# Reshaping a minibinder against Cas2, swap by swap

The starting design is an 84-residue minibinder that lays its second helix across the CRISPR-associated protein Cas2 from Bacillus. The structures and binding changes described here are all computed predictions, not measurements.

Target sequence: MEPNKIYLFTFHCSRKEKWTIDCINERMTKLYNIKKVHNHSFLIKTTEDINILEKYLMACFDRSDTYFLVDISDQKSKFQHIEDGNISGWIENI

Starting design: NFSPKELRRQIEEFEARAEKFFEAIRSGEVPEQEITRRHIRLEVKRDDLKRGAGSPEQVAELNKAFDKADKEYDEALAAARAAQ

In silico complex, binder last:
Amino acid sequence: MEPNKIYLFTFHCSRKEKWTIDCINERMTKLYNIKKVHNHSFLIKTTEDINILEKYLMACFDRSDTYFLVDISDQKSKFQHIEDGNISGWIENI
Amino acid sequence: NFSPKELRRQIEEFEARAEKFFEAIRSGEVPEQEITRRHIRLEVKRDDLKRGAGSPEQVAELNKAFDKADKEYDEALAAARAAQ
């Protein structure tokens, strides 16, 4: 079994913002092991290849949108006011 | 753009692949991480098929198959959990 990685995914919508956010929320539900930071930012824990993950998420975007997806598995993190108080434990539990 | 025959073939292939996946879920022997991995790959395939569709009618036919698969996926997960 491949080890889990943690990705930070963030995006910006210039048009059709509600549709794109709804699309991403639905796709995040199917990914399952995620933490929502805010409407445009998610942490994703998965064993999946980054290229497949990108293809899966990019379906929600048009050419005017931007997104950034990065593997942060080995990175220190700091955060404030994230509703789920378990996020530190979740990050450490790979 | 698909011909009518090619569209039917693609739907049949998608439905066959989806059914194998649902059987695997119902077995209860596939780890949850692997279920997720296979699920998002199936979603990528759905997106590819929709991009190949050349008309609203072809998209509607694909969506009918995809909606059925979504329902069957939820049912397969529920069945696997009930058996635990």

At the center, the binder's Ile40 rests against the target's Leu31, Glu48 and Tyr56. On either side, binder Thr36 meets target Leu31, and binder Val44 meets target Lys55 and Tyr56. Salt bridges surround this patch: binder Arg37 and Arg41 pair with target Glu48, binder Glu43 with target Arg27 and Lys30, and binder Asp47 with target Arg27.

Each step makes one or more swaps in the template, meaning the best binder so far.

## Step 1: Arg37 to Gln, Val44 to Leu, Arg46 to Phe

Would you rate these three swaps as positive, negative or null for affinity? Strongly negative, the prediction says. Arg37 gives up its salt bridge to target Glu48, and a longer side chain replaces Val44 against target Lys55 and Tyr56, while Arg46 has no regular partner to lose. The variant cannot be placed reliably on Cas2, and no single swap can take the blame.

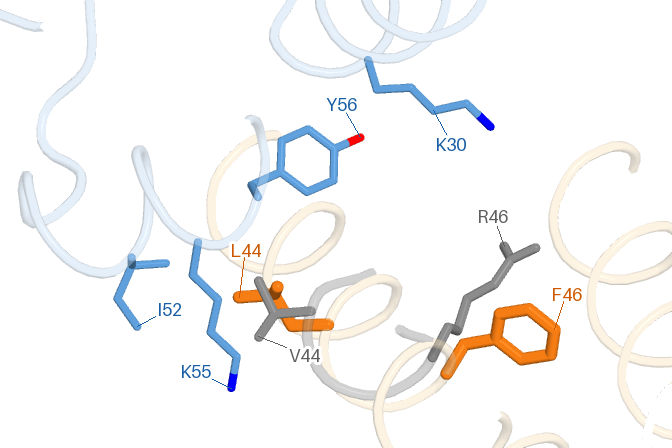
Val44 to Leu and Arg46 to Phe, with old side chains in gray, new ones in orange, and target Lys30, Ile52, Lys55 and Tyr56 in blue. Each close-up shows one of several predicted models, with close polar atoms joined by dashes; the text follows the consensus of the predictions, so the two can differ.

## Step 2: Thr36 to Trp

Would Thr36 to Trp make the binder hold Cas2 any differently from the template? Yes, it is predicted to hold more weakly. The small threonine sits against target Leu31, whereas the tryptophan variant finds no clear seat. There may be too little room here for a double ring.

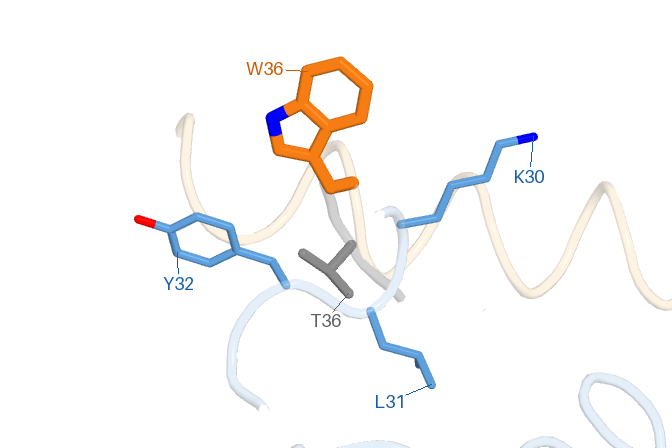
Thr36 to Trp, beside target Lys30, Leu31 and Tyr32.

## Step 3: Arg37 to Val, Ile40 to Leu, Val44 to Asn

Does this trio strengthen the binder's grip? No, modelled binding gets much weaker. Valine cannot pair with target Glu48 as arginine does, leucine reshapes the central contact, and asparagine brings a polar amide to where valine meets target Tyr56. Any of these could matter, and the new arrangement is too uncertain to tell them apart.

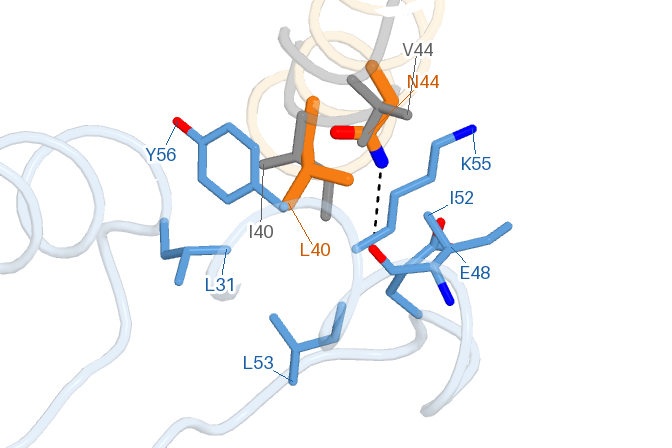
Ile40 to Leu and Val44 to Asn, with target Leu31, Glu48, Ile52, Lys55 and Tyr56.

## Step 4: Arg37 to Met, His39 to Trp, Ile40 to Val

Do these swaps compromise binding relative to the template? Yes, they are predicted to compromise it badly. They remove a charge facing target Glu48, enlarge the ring lying on target Lys30, and trim a carbon from the central isoleucine. No trustworthy complex emerges, so their separate effects are unknown.

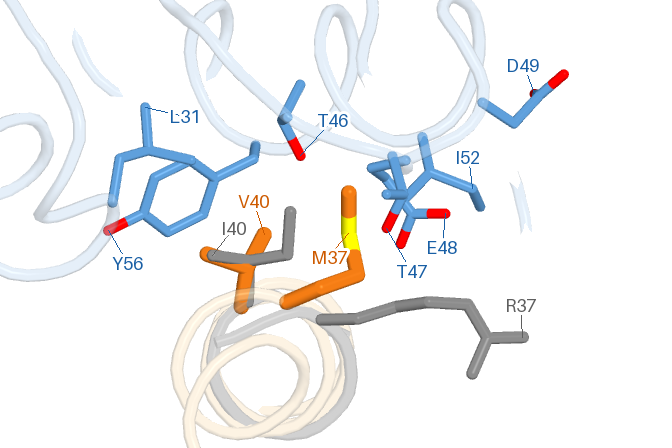
Ile40 to Val and Arg37 to Met, overlaid on the earlier design's pose, with target Leu31, Thr47, Glu48, Ile52 and Tyr56.

## Step 5: Ile40 to Trp

Before Ile40 to Trp goes on an order sheet, does it hurt binding? Yes, computed binding suffers greatly. Isoleucine fits among target Leu31, Glu48 and Tyr56, but with tryptophan the binder's position becomes uncertain. Both residues are hydrophobic, so size and shape are the likely trouble.

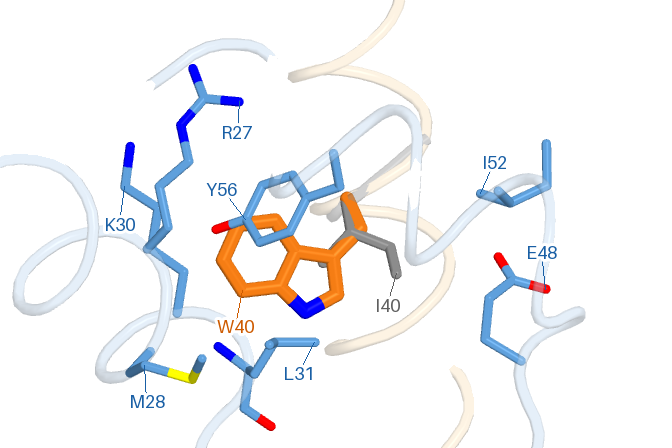
Ile40 to Trp, overlaid on the earlier design's pose, amid target Arg27, Lys30, Leu31, Glu48, Ile52 and Tyr56.

## Step 6: Arg37 to Met

Does Arg37 to Met alone leave affinity intact? No, predicted affinity drops sharply. Arginine both leans on target Glu48 and pairs with its charge. Methionine keeps a long, flexible chain, yet yields no dependable pose, which suggests that arginine's charged, hydrogen-bonding tip is what counts.

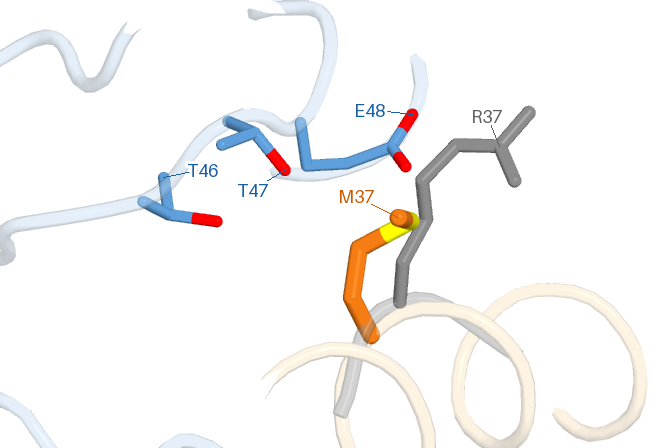
Arg37 to Met, near target Thr46, Thr47 and Glu48.

## Step 7: Gln33 to Leu

Is Gln33 to Leu positive, negative or null for affinity? Negative, and by a wide predicted margin. Glutamine only grazes target Met1, Asn4 and Thr47, and the variant's placement is unresolved, so the contacts do not explain so large a loss. Perhaps these largely polar loops disfavor a side chain that cannot form hydrogen bonds.

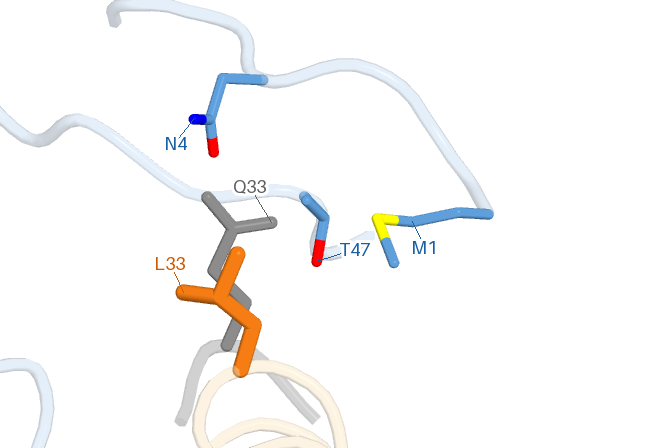
Gln33 to Leu, with target Met1, Asn4 and Thr47.

## Step 8: Asp47 to Met

Would Asp47 to Met change how tightly the binder holds? Yes, the hold is expected to loosen. Aspartate forms a salt bridge with target Arg27 and touches target Ala59. Methionine's contacts cannot be read with confidence, but a neutral side chain cannot keep that bridge, a plausible source of the loss.

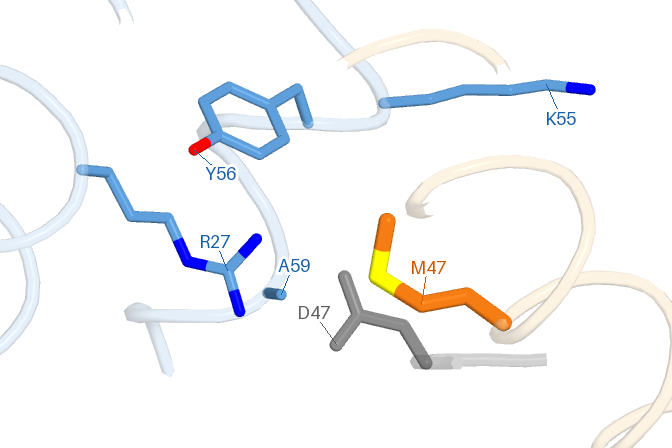
Asp47 to Met, near target Arg27, Lys55, Tyr56 and Ala59.

## Step 9: Ile40 to Leu

Does Ile40 to Leu by itself strengthen binding? No, modelled binding gets weaker, though less so than with tryptophan. Leucine matches isoleucine in size but branches one carbon farther out, and the fit against target Leu31, Glu48 and Tyr56 gives way to an uncertain pose. This spot appears sensitive to shape as well as bulk.

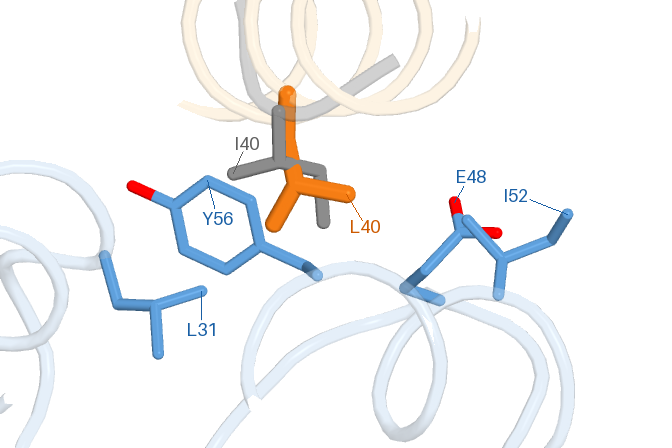
Ile40 to Leu, among target Leu31, Glu48, Ile52 and Tyr56.

## Step 10: Arg37 to Tyr

Does Arg37 to Tyr compromise binding? Yes, by prediction it does. Tyrosine cannot replace the salt bridge to target Glu48, and the variant has no well-defined placement. Its polar hydroxyl might explain why it costs less than methionine. The starting design remains the template.

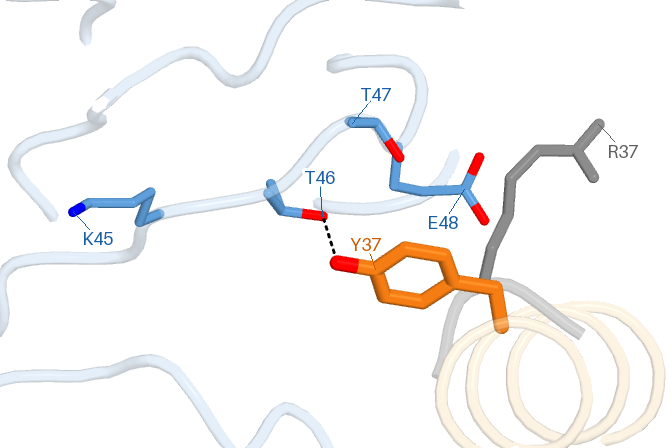
Arg37 to Tyr, alongside target Lys45, Thr46, Thr47 and Glu48.

## Step 11: Ile35 to Leu

If you ordered Ile35 to Leu, would it hurt binding? No, it is actually predicted to help, and Leu35 enters the template. Neither residue makes lasting contact with Cas2, so the contacts leave the gain unexplained. Leucine generally favors helices more than isoleucine does and may steady the binding helix.

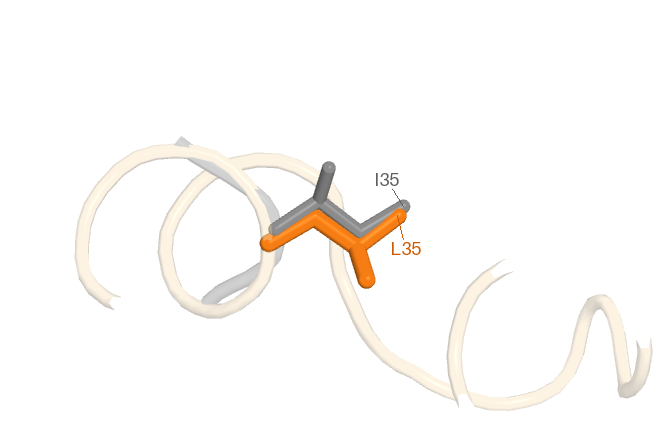
Ile35 to Leu, with no target residue near enough to draw.

## Step 12: Val44 to Met

Does affinity stay intact with Val44 to Met? No, computed affinity drops. Methionine keeps valine's contacts with target Lys55 and Tyr56 and also reaches target Ile52. However, binder Arg41 loses its own contact with that isoleucine, and binder Glu32 comes away from target Tyr32. The longer chain seems to gain its contact at the expense of others, and Val44 stays.

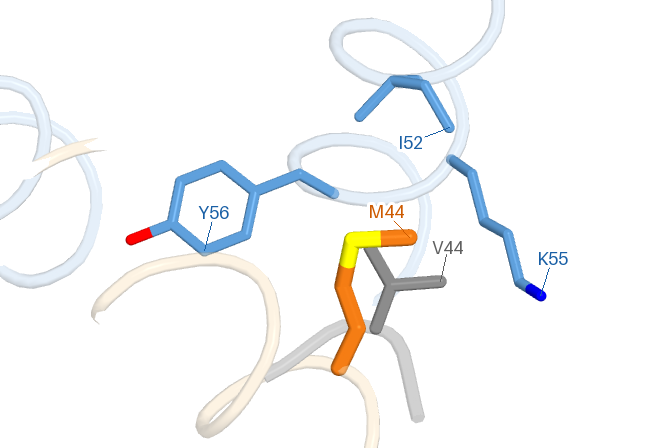
Val44 to Met, facing target Ile52, Lys55 and Tyr56.

## Step 13: Thr36 to Ser

How would you rate Thr36 to Ser for affinity: positive, negative or null? Positive, according to the prediction, so Ser36 is carried forward. In the template, threonine rests on target Leu31 and Tyr32. Serine stays against that tyrosine and hydrogen-bonds to the backbone of target Lys30 and Tyr32.

Binder Gln33 also gains contact with target Tyr32, and binder Ile40 with target Lys30, although binder Glu43 loses its salt bridge to that lysine. Shedding a methyl group probably lets the hydroxyl approach the backbone, and a tight space would also account for the tryptophan result.

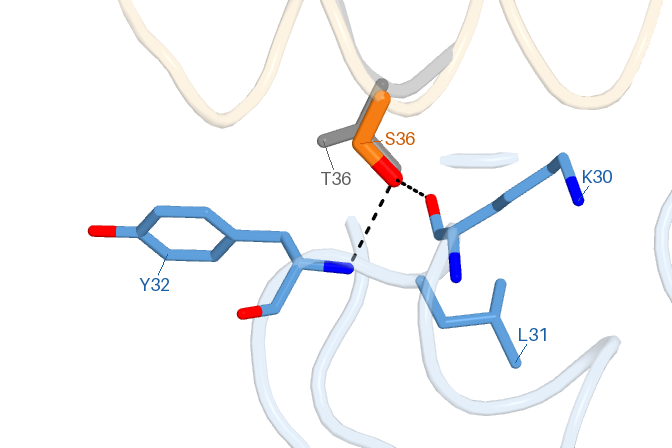
Thr36 to Ser, beside target Lys30, Leu31 and Tyr32.

## Step 14: Glu32 to Met, Arg37 to Gln, Arg41 to Tyr

Would these three swaps leave the design binding any differently? Yes, far more weakly in the prediction, and none is kept. Binder Met32 touches target Tyr32 just as glutamate does. Gln37 hydrogen-bonds to target Thr47 but gives up target Glu48, and Tyr41 retains neither arginine's bridge to that glutamate nor its contact with target Ile52. Binder Ile40 also slips off target Lys30. Losing both salt bridges is the likeliest cause, though the swaps are not tested separately.

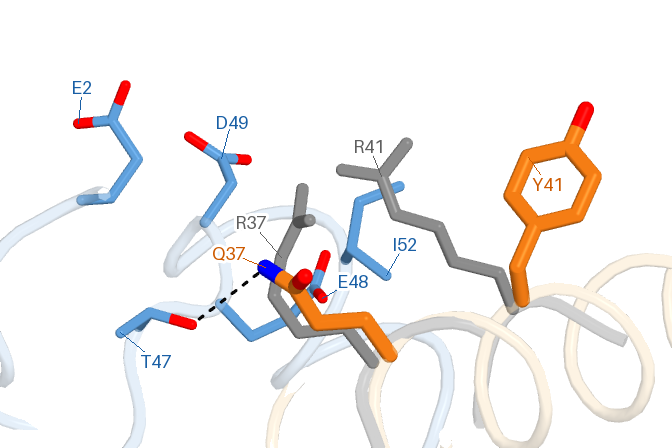
Arg37 to Gln and Arg41 to Tyr, with target Glu2, Thr47, Glu48, Asp49 and Ile52.

## Step 15: Gln33 to Asp

Does Gln33 to Asp strengthen the hold on Cas2? Yes, modelled binding strengthens, and Asp33 joins the template. Before the swap, glutamine hydrogen-bonds to target Asn4 and lies against target Tyr32 and Thr47. Aspartate instead hydrogen-bonds to target Thr47 and makes a backbone hydrogen bond with target Tyr32, while binder Arg37 gains its own bond to the threonine. Together with the leucine result, this suggests that the position rewards a well-placed polar group.

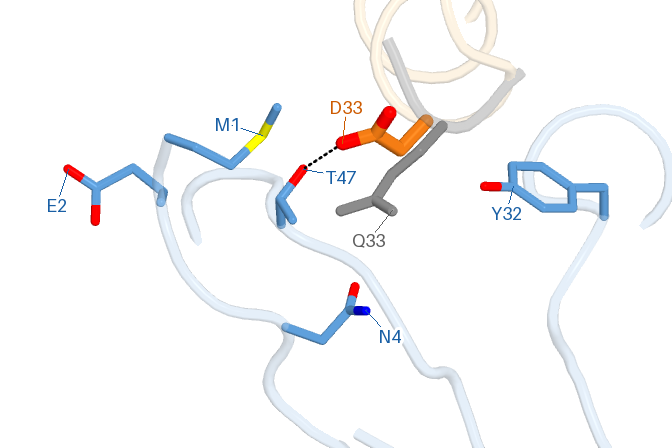
Gln33 to Asp, with target Met1, Glu2, Asn4, Tyr32 and Thr47.

## Step 16: Phe2 to Leu, His39 to Tyr, Arg46 to Met

Does this combination compromise binding relative to the template? No, it is a predicted improvement, and all three swaps are kept. Tyr39 lies on target Lys30 as histidine does. Binder positions 2, in a loop, and 46, in the second helix, have no consistent target contact before or after.

Elsewhere, binder Asp33 nestles against target Thr47 and bonds to its backbone, giving up the backbone bond with target Tyr32. Binder Glu43 settles against target Arg27, while both it and binder Ile40 leave target Lys30. The gain cannot be assigned to any one swap.

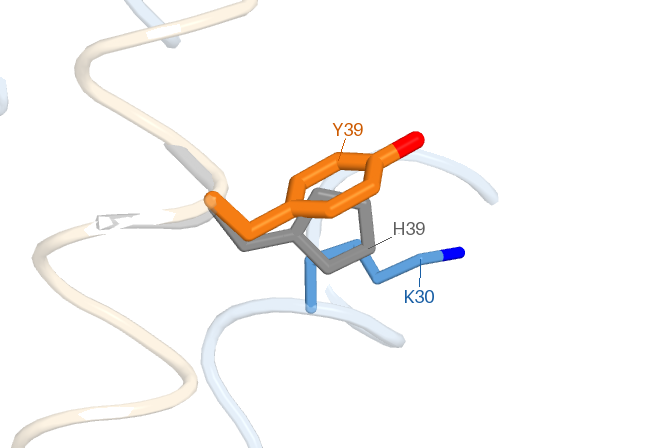
His39 to Tyr, next to target Lys30.

## The resulting design

The best design overall is the one from step 16, predicted to bind far better than the start. It carries Phe2 to Leu, Gln33 to Asp, Ile35 to Leu, Thr36 to Ser, His39 to Tyr and Arg46 to Met, and its interface is modelled with confidence.

Final sequence: NLSPKELRRQIEEFEARAEKFFEAIRSGEVPEDELSRRYIRLEVKMDDLKRGAGSPEQVAELNKAFDKADKEYDEALAAARAAQ

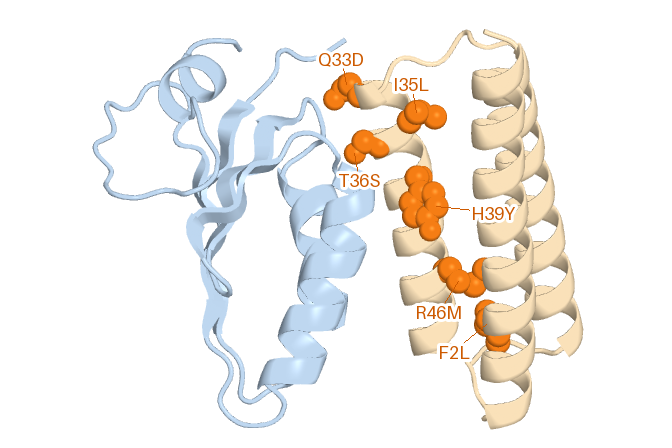
The whole final complex, with Cas2 in pale blue, the binder in pale orange, and side chains that differ from the start as orange spheres.

## What Cas2 wants from a binder

The predictions favor a helix with a compact hydrophobic center: isoleucine at binder position 40 against target Leu31, Glu48, Ile52 and Tyr56, and valine at 44 against target Lys55 and Tyr56.

Around that center, they favor complementary charges. Binder Arg37 and Arg41 face target Glu48, with Arg41 supplying the salt bridge in the final design and Arg37 hydrogen-bonding to target Thr47. Binder Glu43 and Asp47 both pair with target Arg27.

Short polar residues suit the early part of the helix, where binder Asp33 bonds to target Thr47 and binder Ser36 to the backbone of target Lys30. The binder's Tyr39 and its third-helix Tyr73 also rest on that lysine, with Tyr73 bonding to target Tyr32, though neither is tested alone. Away from the contacts, leucine is favored over isoleucine at binder position 35.

The predictions argue against bulk at binder positions 36 and 40, altered branching at 40, a longer chain at 44, a hydrophobic residue at 33, and loss of charge at 37 or 47. On this surface, they favor close fit and matched polar partners over larger hydrophobic side chains.